The target is the addiction module toxin RelE from the Parcubacteria group, or possibly one domain of it. The site combines helices, strands and nearby loops, with hydrophobic side chains alongside polar and charged ones.

Target sequence: MAYSIRPLVSFERTLRKLDKQIARRVIEKLEALAENPGIIGSSMANLPKDLSGLHKVRVGDLRVFFWVDHRKEEIVPYVVDRRDIMYKNLYRGK

Starting nanobody (VHH): EVQLVESGGGVVQPGGSLRLSCAASGFTFGFAIMAWYRQAAGIERELIASIEISGSTDYVDSVKGRFTISRDNSENTMYLQMNSLRAEDTGLYYCAREIIGPPGVAYWGQGTLVTVSS

In silico complex, binder last:
């Protein structure tokens, strides 16, 4: 059963700043996961509690961070940006 | 518990400057998109500036070139430098954390009052 995609406002803001072709690839990646949610792997390990359950996928040099709500059958995109910036800020304060 | 505490508001003459601060705790500040909103009397709260995880910023037209949003992730603090203040900038200024995680909830501080008067 296909999942729906429910983007957060934060995702829409970060997506809007991307080149149109790159933004299209990001959306296509999320749509592919929504069509086949069984290929979504485990959430990221060792995250702070407020980020618990966060997943990531690669699109070129970018990382797309999202949550999955299996009860509602939703993918909830949070942000997309370059991986080096995202990881630098993700693990600060551990 | 998420806490956002604004400070730096006050009374200033037109053309003056103020710097607002937002001290944050209870969440992973460096991985949050932060924003400033303001509310004038009789008007709905409006987004005026946002700053992304990367440090990229966005502003509404009425404050572009006058206001500068910034963040210091090592101090868990966001700032708003306000220059060339006008009477229409008077209002309550709120620090906000954008929605994180399901179910997402936006968080707000209590606000700091800025009054621009002659």
């Amino acid at each position: 059963m296909a999942y729906s995609i429910r983007p957060l406002v934060s995702f829409e803001r970060t997506l809007r700043k991307l080149d149109k072709q790159i933004a299209r690839r990001v959306i296509e990646k999320l749509e592919a996961l929504a069509e086949n949610p069984g290929i979504i792997g485990s959430s990221m390990a060792n995250l702070p509690k407020d980020l618990s359950g966060l997943h990531k996928v690669r699109v070129g040099d970018l990382r797309v961070f999202f949550w999955v709500d299996h009860r509602k059958e939703e993918i909830v995109p949070y942000v997309v940006d370059r991986r080096d910036i995202m990881y630098k800020n993700l693990y600060r304060g551990k | 518990e998420v806490q956002l505490v604004e400070s730096g508001g006050g009374v200033v003459q037109p053309g003056g400057s103020l710097r607002l601060s937002c001290a944050a705790s209870g969440f992973t500040f460096g991985f949050a998109i932060m924003a400033w909103y303001r509310q004038a009397a009789g008007i709905e709260r409006e987004l005026i500036a946002s700053i992304e995880i990367s440090g990229s910023t966005d502003y509404v037209d009425s404050v572009k070139g006058r206001f500068t949003i910034s963040r210091d992730n090592s101090e868990n603090t966001m700032y708003l430098q306000m220059n060339s203040l006008r009477a229409e900038d008077t209002g309550l200024y709120y620090c906000a954390r954008e929605i994180i995680g399901p179910p997402g909830v936006a968080y707000w501080g209590q606000g700091t009052l800025v009054t621009v008067s002659s």

Numbering runs sequentially along each chain and follows no antibody scheme. All structures and binding effects here are computed, not measured, and may be mistaken.

At the start, the binder's F31 in CDR1 nestles among target L51, F65, Y78, V79, M86, N89 and L90. I53 in CDR2 shares part of that surface, while I100 and P102 in CDR3 lean on target W67. Each mutant is built on and compared with the reference, the best design so far. All swaps are in the binder.

I33R + S54V + G101Y, one swap in each CDR, makes a far poorer predicted binder. Before the change, I33 touches target S10, S54 touches target I85, and G101 grazes target L8 and W67. The mutant has no reliable placement. Crowding is plausible, but no single swap can be blamed.

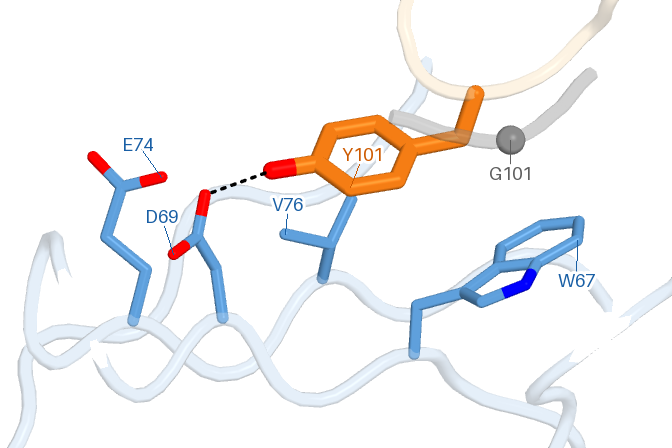
G101Y with target W67, D69, E74 and V76, showing the old side chain in gray, the new in orange and target residues in blue. Here and below, any dashes link polar atoms that lie close in one sampled model; some don't hold up in repeat predictions, and the text doesn't count them.

E98Q in CDR3 is strongly disfavored by the calculation. E98 forms a salt bridge with target R13, and with the similarly sized but neutral glutamine no convincing complex emerges. The starting design seems to depend on that pairing.

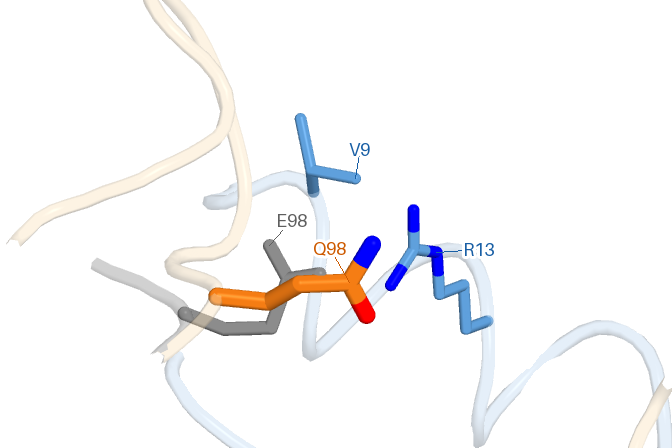
E98Q laid onto the earlier design's pose, with target V9 and R13.

F27L + G30D + T57E is predicted to bind much more weakly. The original residues only brush target D50, N89 and K17, respectively, and the mutant's position is uncertain, so the contacts offer no explanation.

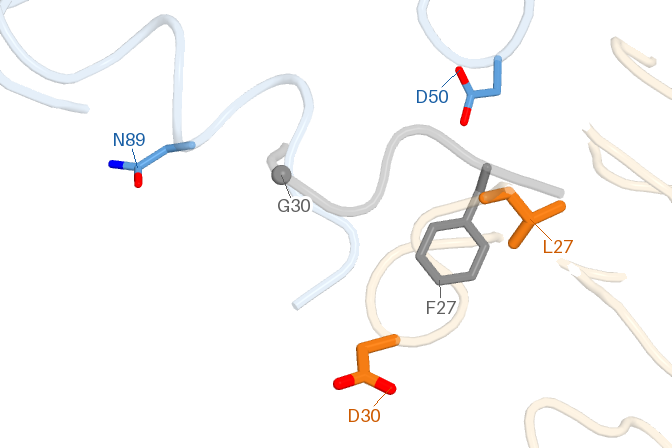
F27L and G30D with target D50 and N89.

I99P in CDR3 is a far better predicted binder and becomes the reference. Isoleucine rests against target L8, whereas proline meets target V9. Elsewhere, F31 trades target V79 for L54, and I53 loses a backbone hydrogen bond to target N89. These exchanges hardly explain so large a gain. Proline restricts the backbone and may hold the loop in a suitable shape.

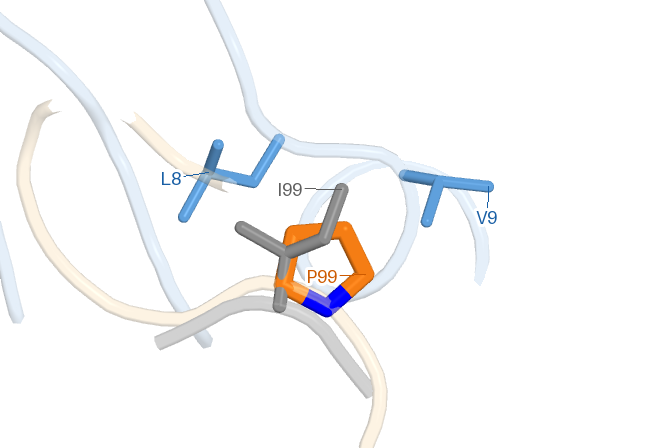
I99P with target L8 and V9.

The calculation favors I33V in CDR1, and it is carried forward. Valine still touches target S10, while the binder's T28, S50 and E52 gain contact with target P48, R13 and T14, respectively. Removing one carbon may let the surfaces settle closer.

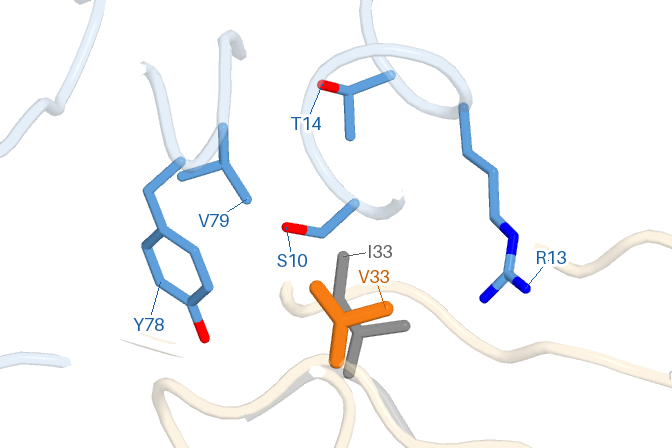
I33V with target S10, R13, T14, Y78 and V79.

G30K in CDR1 is predicted to bind far more weakly. Glycine sits at the edge of target N89, and the lysine mutant cannot be placed with confidence. A long, positive side chain may be awkward so near target R92.

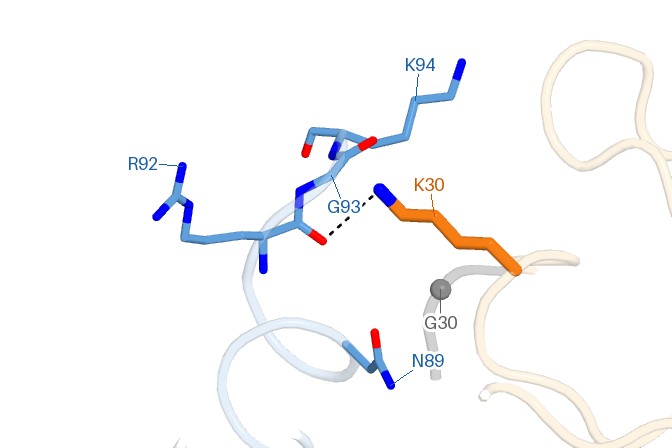
G30K with target N89, R92, G93 and K94.

I100L in CDR3 gives a poorer predicted binder. Leucine keeps the contacts with target W67 and Y78 and adds L51, but the contacts that arrived with I33V disappear as others form. Moving the side chain's branch point may shift how the nanobody sits.

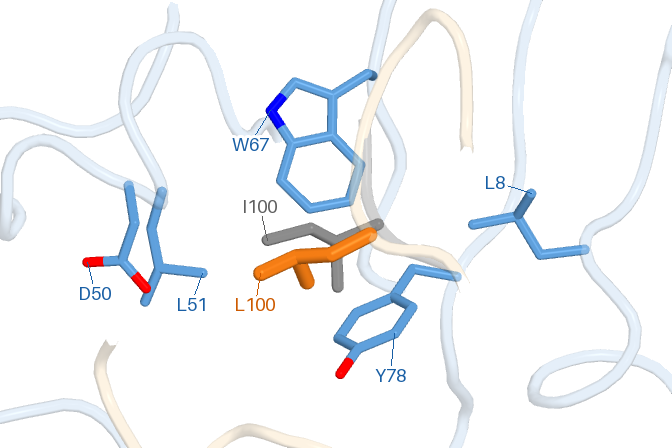
I100L with target L8, D50, L51, W67 and Y78.

G30S + E52Q + P103D is predicted to bind more tightly, and all three swaps enter the reference. Where glycine made little contact, S30 hydrogen-bonds to the backbone of target N89 and lies against N89 and R92. Q52 in CDR2 touches target T14, as glutamate did. In CDR3, P103 only skimmed target R6, whereas D103 forms a salt bridge with target K72, though close to the like charge of target D69. The new polar contacts may help, but their contributions cannot be separated.

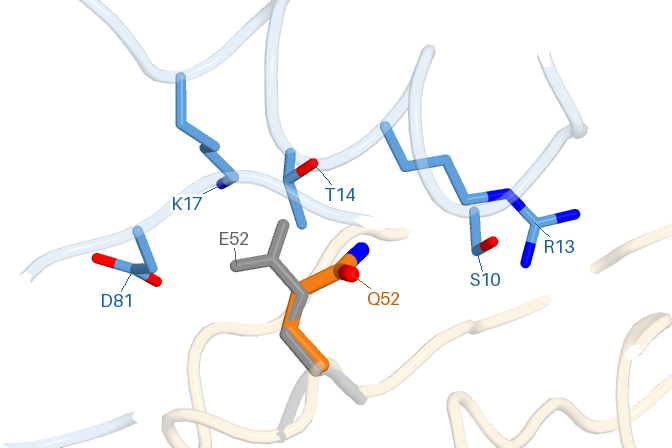
E52Q with target S10, R13, T14, K17 and D81.

T57E in CDR2 leaves predicted binding about the same and is not kept. Both residues hydrogen-bond to target K17 through their backbone, which probably makes the side chain unimportant.

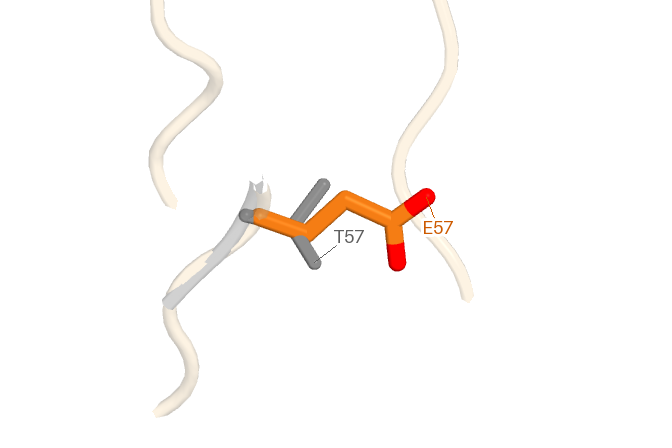
T57E, with no target residue near enough to draw.

P99I, a return to the starting residue, is strongly disfavored by the calculation. Proline now only grazes target L8, V9, S10 and Y78. Isoleucine presses on L8, but S50 and E98 lose their packing against target R13, and D103 loses its bridge to target K72. This again suggests that proline works through loop shape.

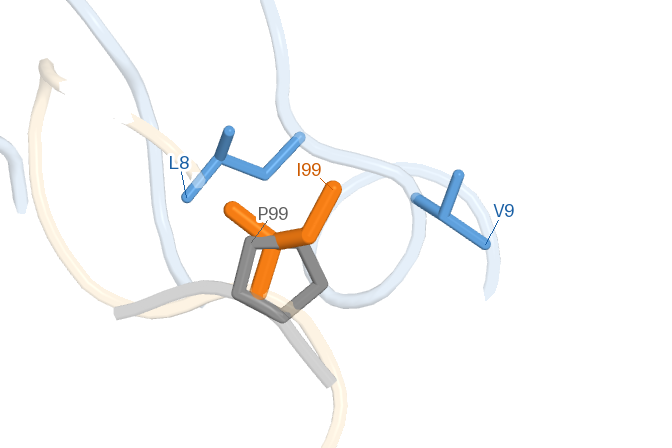
P99I with target L8 and V9.

With S30L, the nanobody is predicted to bind more weakly. Leucine stays against target N89 and bonds to it through its own backbone, but lacks serine's hydroxyl and its contact with target R92. F31 also loses target V79, and I53 loses target M86 while gaining Y78. A small polar residue seems to fit better.

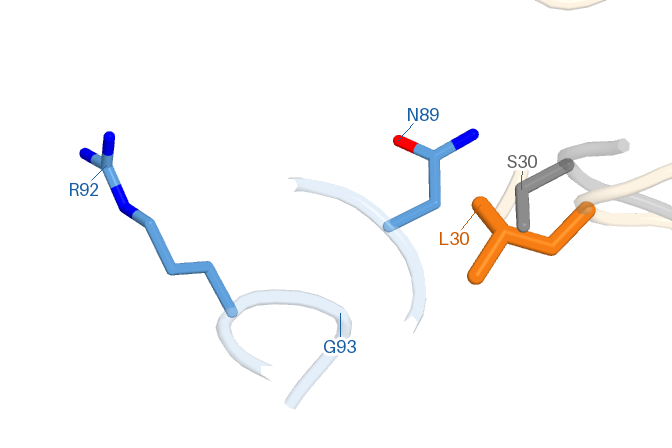
S30L with target N89, R92 and G93.

I53M makes no real difference in the calculation, so isoleucine stays. Methionine covers the same target residues, V79, M86 and N89, and adds a backbone hydrogen bond to N89. Either hydrophobic side chain appears adequate.

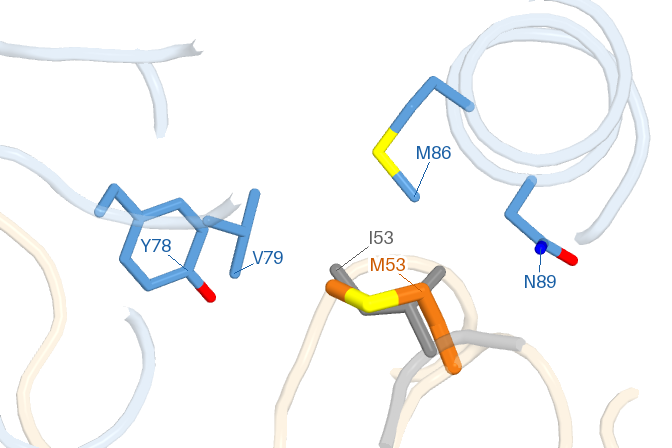
I53M with target Y78, V79, M86 and N89.

S50G in CDR2 is predicted to bind about as well as the reference, which stands. Serine's contact with target R13 vanishes, while Q52 gains a hydrogen bond to that arginine's backbone. The lost contact may be minor or compensated.

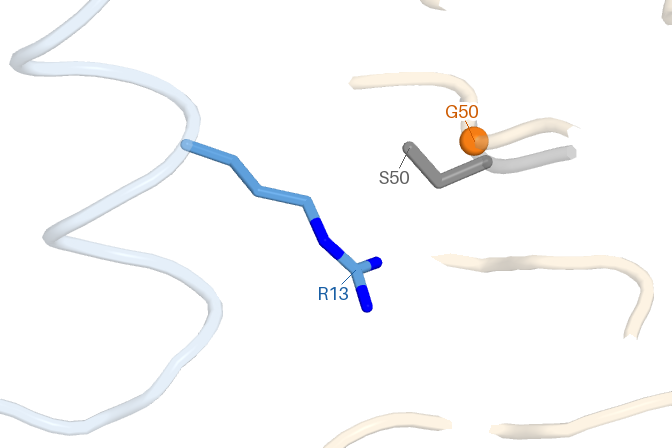
S50G with target R13.

For I100R, predicted binding is essentially unchanged, and the swap is set aside. Arginine's long side chain preserves contact with target W67 and Y78, reaches target L51 and forms a salt bridge with target D50. Lost packing elsewhere, on target V79 and R13, may offset these gains.

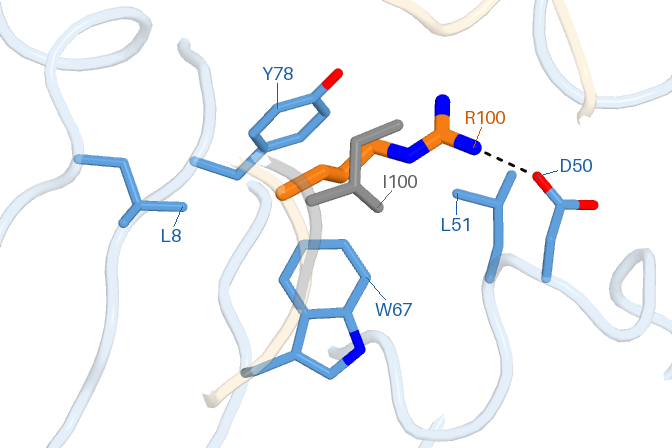
I100R with target L8, D50, L51, W67 and Y78.

V33Y + P99I + D103E is a much poorer predicted binder. Y33 extends from target S10 to R13 and T14 and makes a backbone hydrogen bond to target Y78. E103 keeps the bridge to target K72, and I99 returns to target L8. S50 and E98 again lose packing against target R13. P99I alone causes a large drop, so the other swaps cannot be judged.

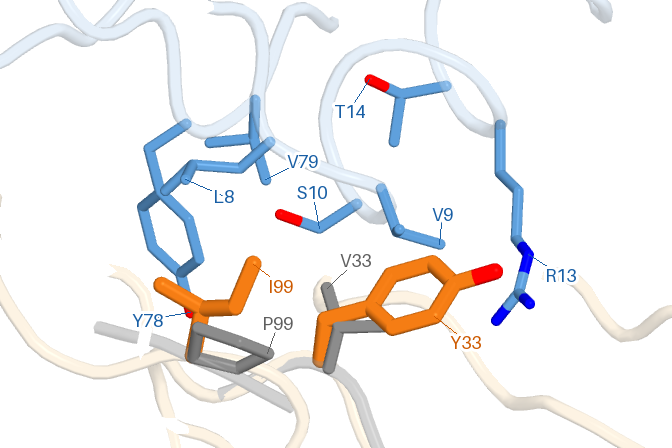
V33Y and P99I with target L8, V9, S10, R13, T14, Y78 and V79.

The calculation disfavors P102N in CDR3. The backbone hydrogen bond to target R6 survives, but the side chain leaves target W67 for D69. Proline rings sit well against aromatic faces, and polar asparagine is probably a poor substitute.

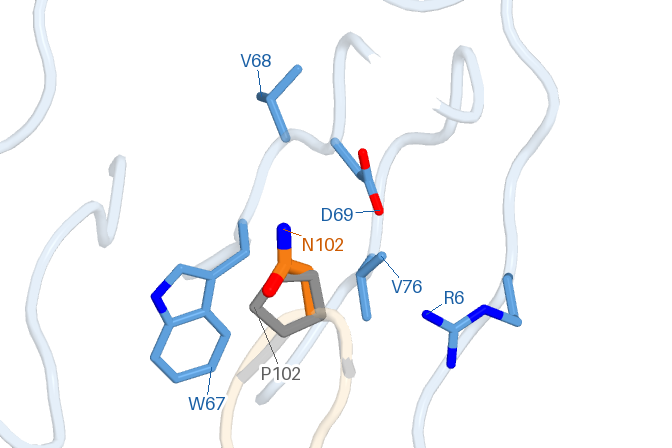
P102N with target R6, W67, V68, D69 and V76.

V33S is a comparable predicted binder and is not adopted. Serine gives up the contact with target S10 and gains a backbone hydrogen bond to target Y78. Taken with I33V, this suggests that small size matters more here than hydrophobicity.

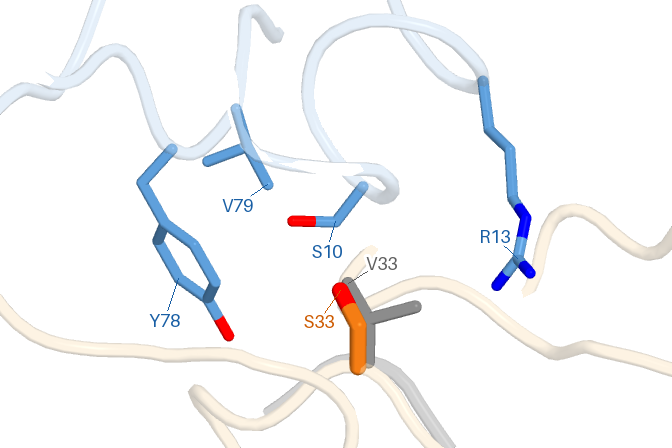
V33S with target S10, R13, Y78 and V79.

E98Y is neutral in the calculation, so glutamate remains. Tyrosine also lies against target V9 and R13, and replaces the salt bridge to R13 with a hydrogen bond. A negative charge therefore seems dispensable in this reference. The contrast with E98Q could reflect tyrosine's broader surface or the swaps adopted since.

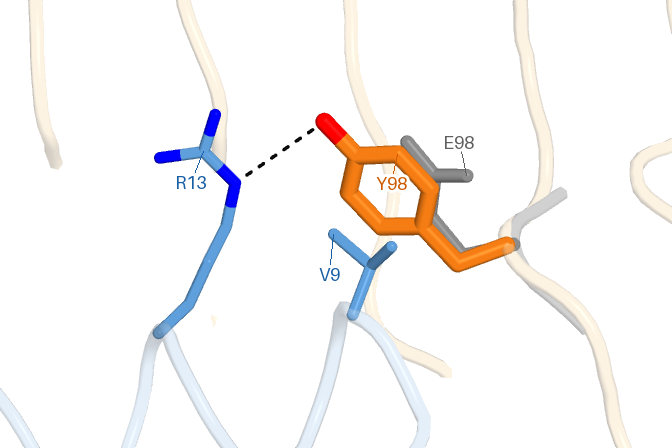
E98Y with target V9 and R13.

S30R + D58G + I100Y is predicted to bind more weakly. R30 retains the hydrogen bond to target N89 but touches target G93 instead of R92. In CDR2, D58G removes a salt bridge with target K17. Y100 keeps target Y78 but leaves W67 for L51 and D50, hydrogen-bonding to the latter. Any of these changes could contribute.

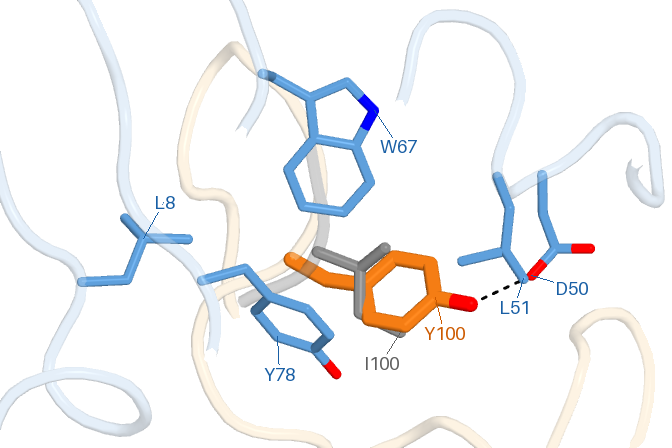
I100Y with target L8, D50, L51, W67 and Y78.

The best design overall carries G30S + I33V + E52Q + I99P + P103D. It is a far better predicted binder than the start, and its interface is modelled with confidence.

Final sequence: EVQLVESGGGVVQPGGSLRLSCAASGFTFSFAVMAWYRQAAGIERELIASIQISGSTDYVDSVKGRFTISRDNSENTMYLQMNSLRAEDTGLYYCAREPIGPDGVAYWGQGTLVTVSS

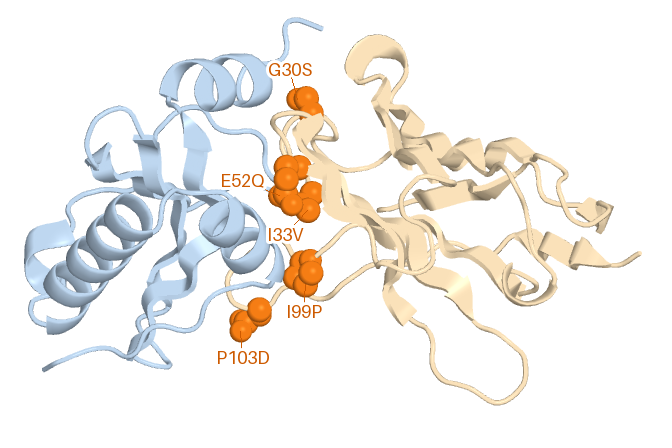
The final complex, with the target in pale blue, the binder in pale orange and the side chains that differ from the start as orange spheres.

Against this target, the predictions favor a hydrophobic center with polar contacts around it. The binder's aromatic F31, never varied here, occupies the patch around target F65, Y78 and M86, beside isoleucine or methionine at 53. I100 covers target W67 and Y78, with arginine an acceptable alternative, and P102 also rests on W67. The clearest preference is for proline at binder position 99, probably for its effect on CDR3 shape.

Around that center, the calculation prefers serine at binder position 30, a small residue at 33, and glutamate or tyrosine at 98 to engage target R13. The binder's D58 and D103 pair with target K17 and K72, although neither is tested alone. The predictions argue against lysine or leucine at 30, isoleucine at 99, leucine at 100, asparagine at 102 and, at least in the starting design, glutamine at 98.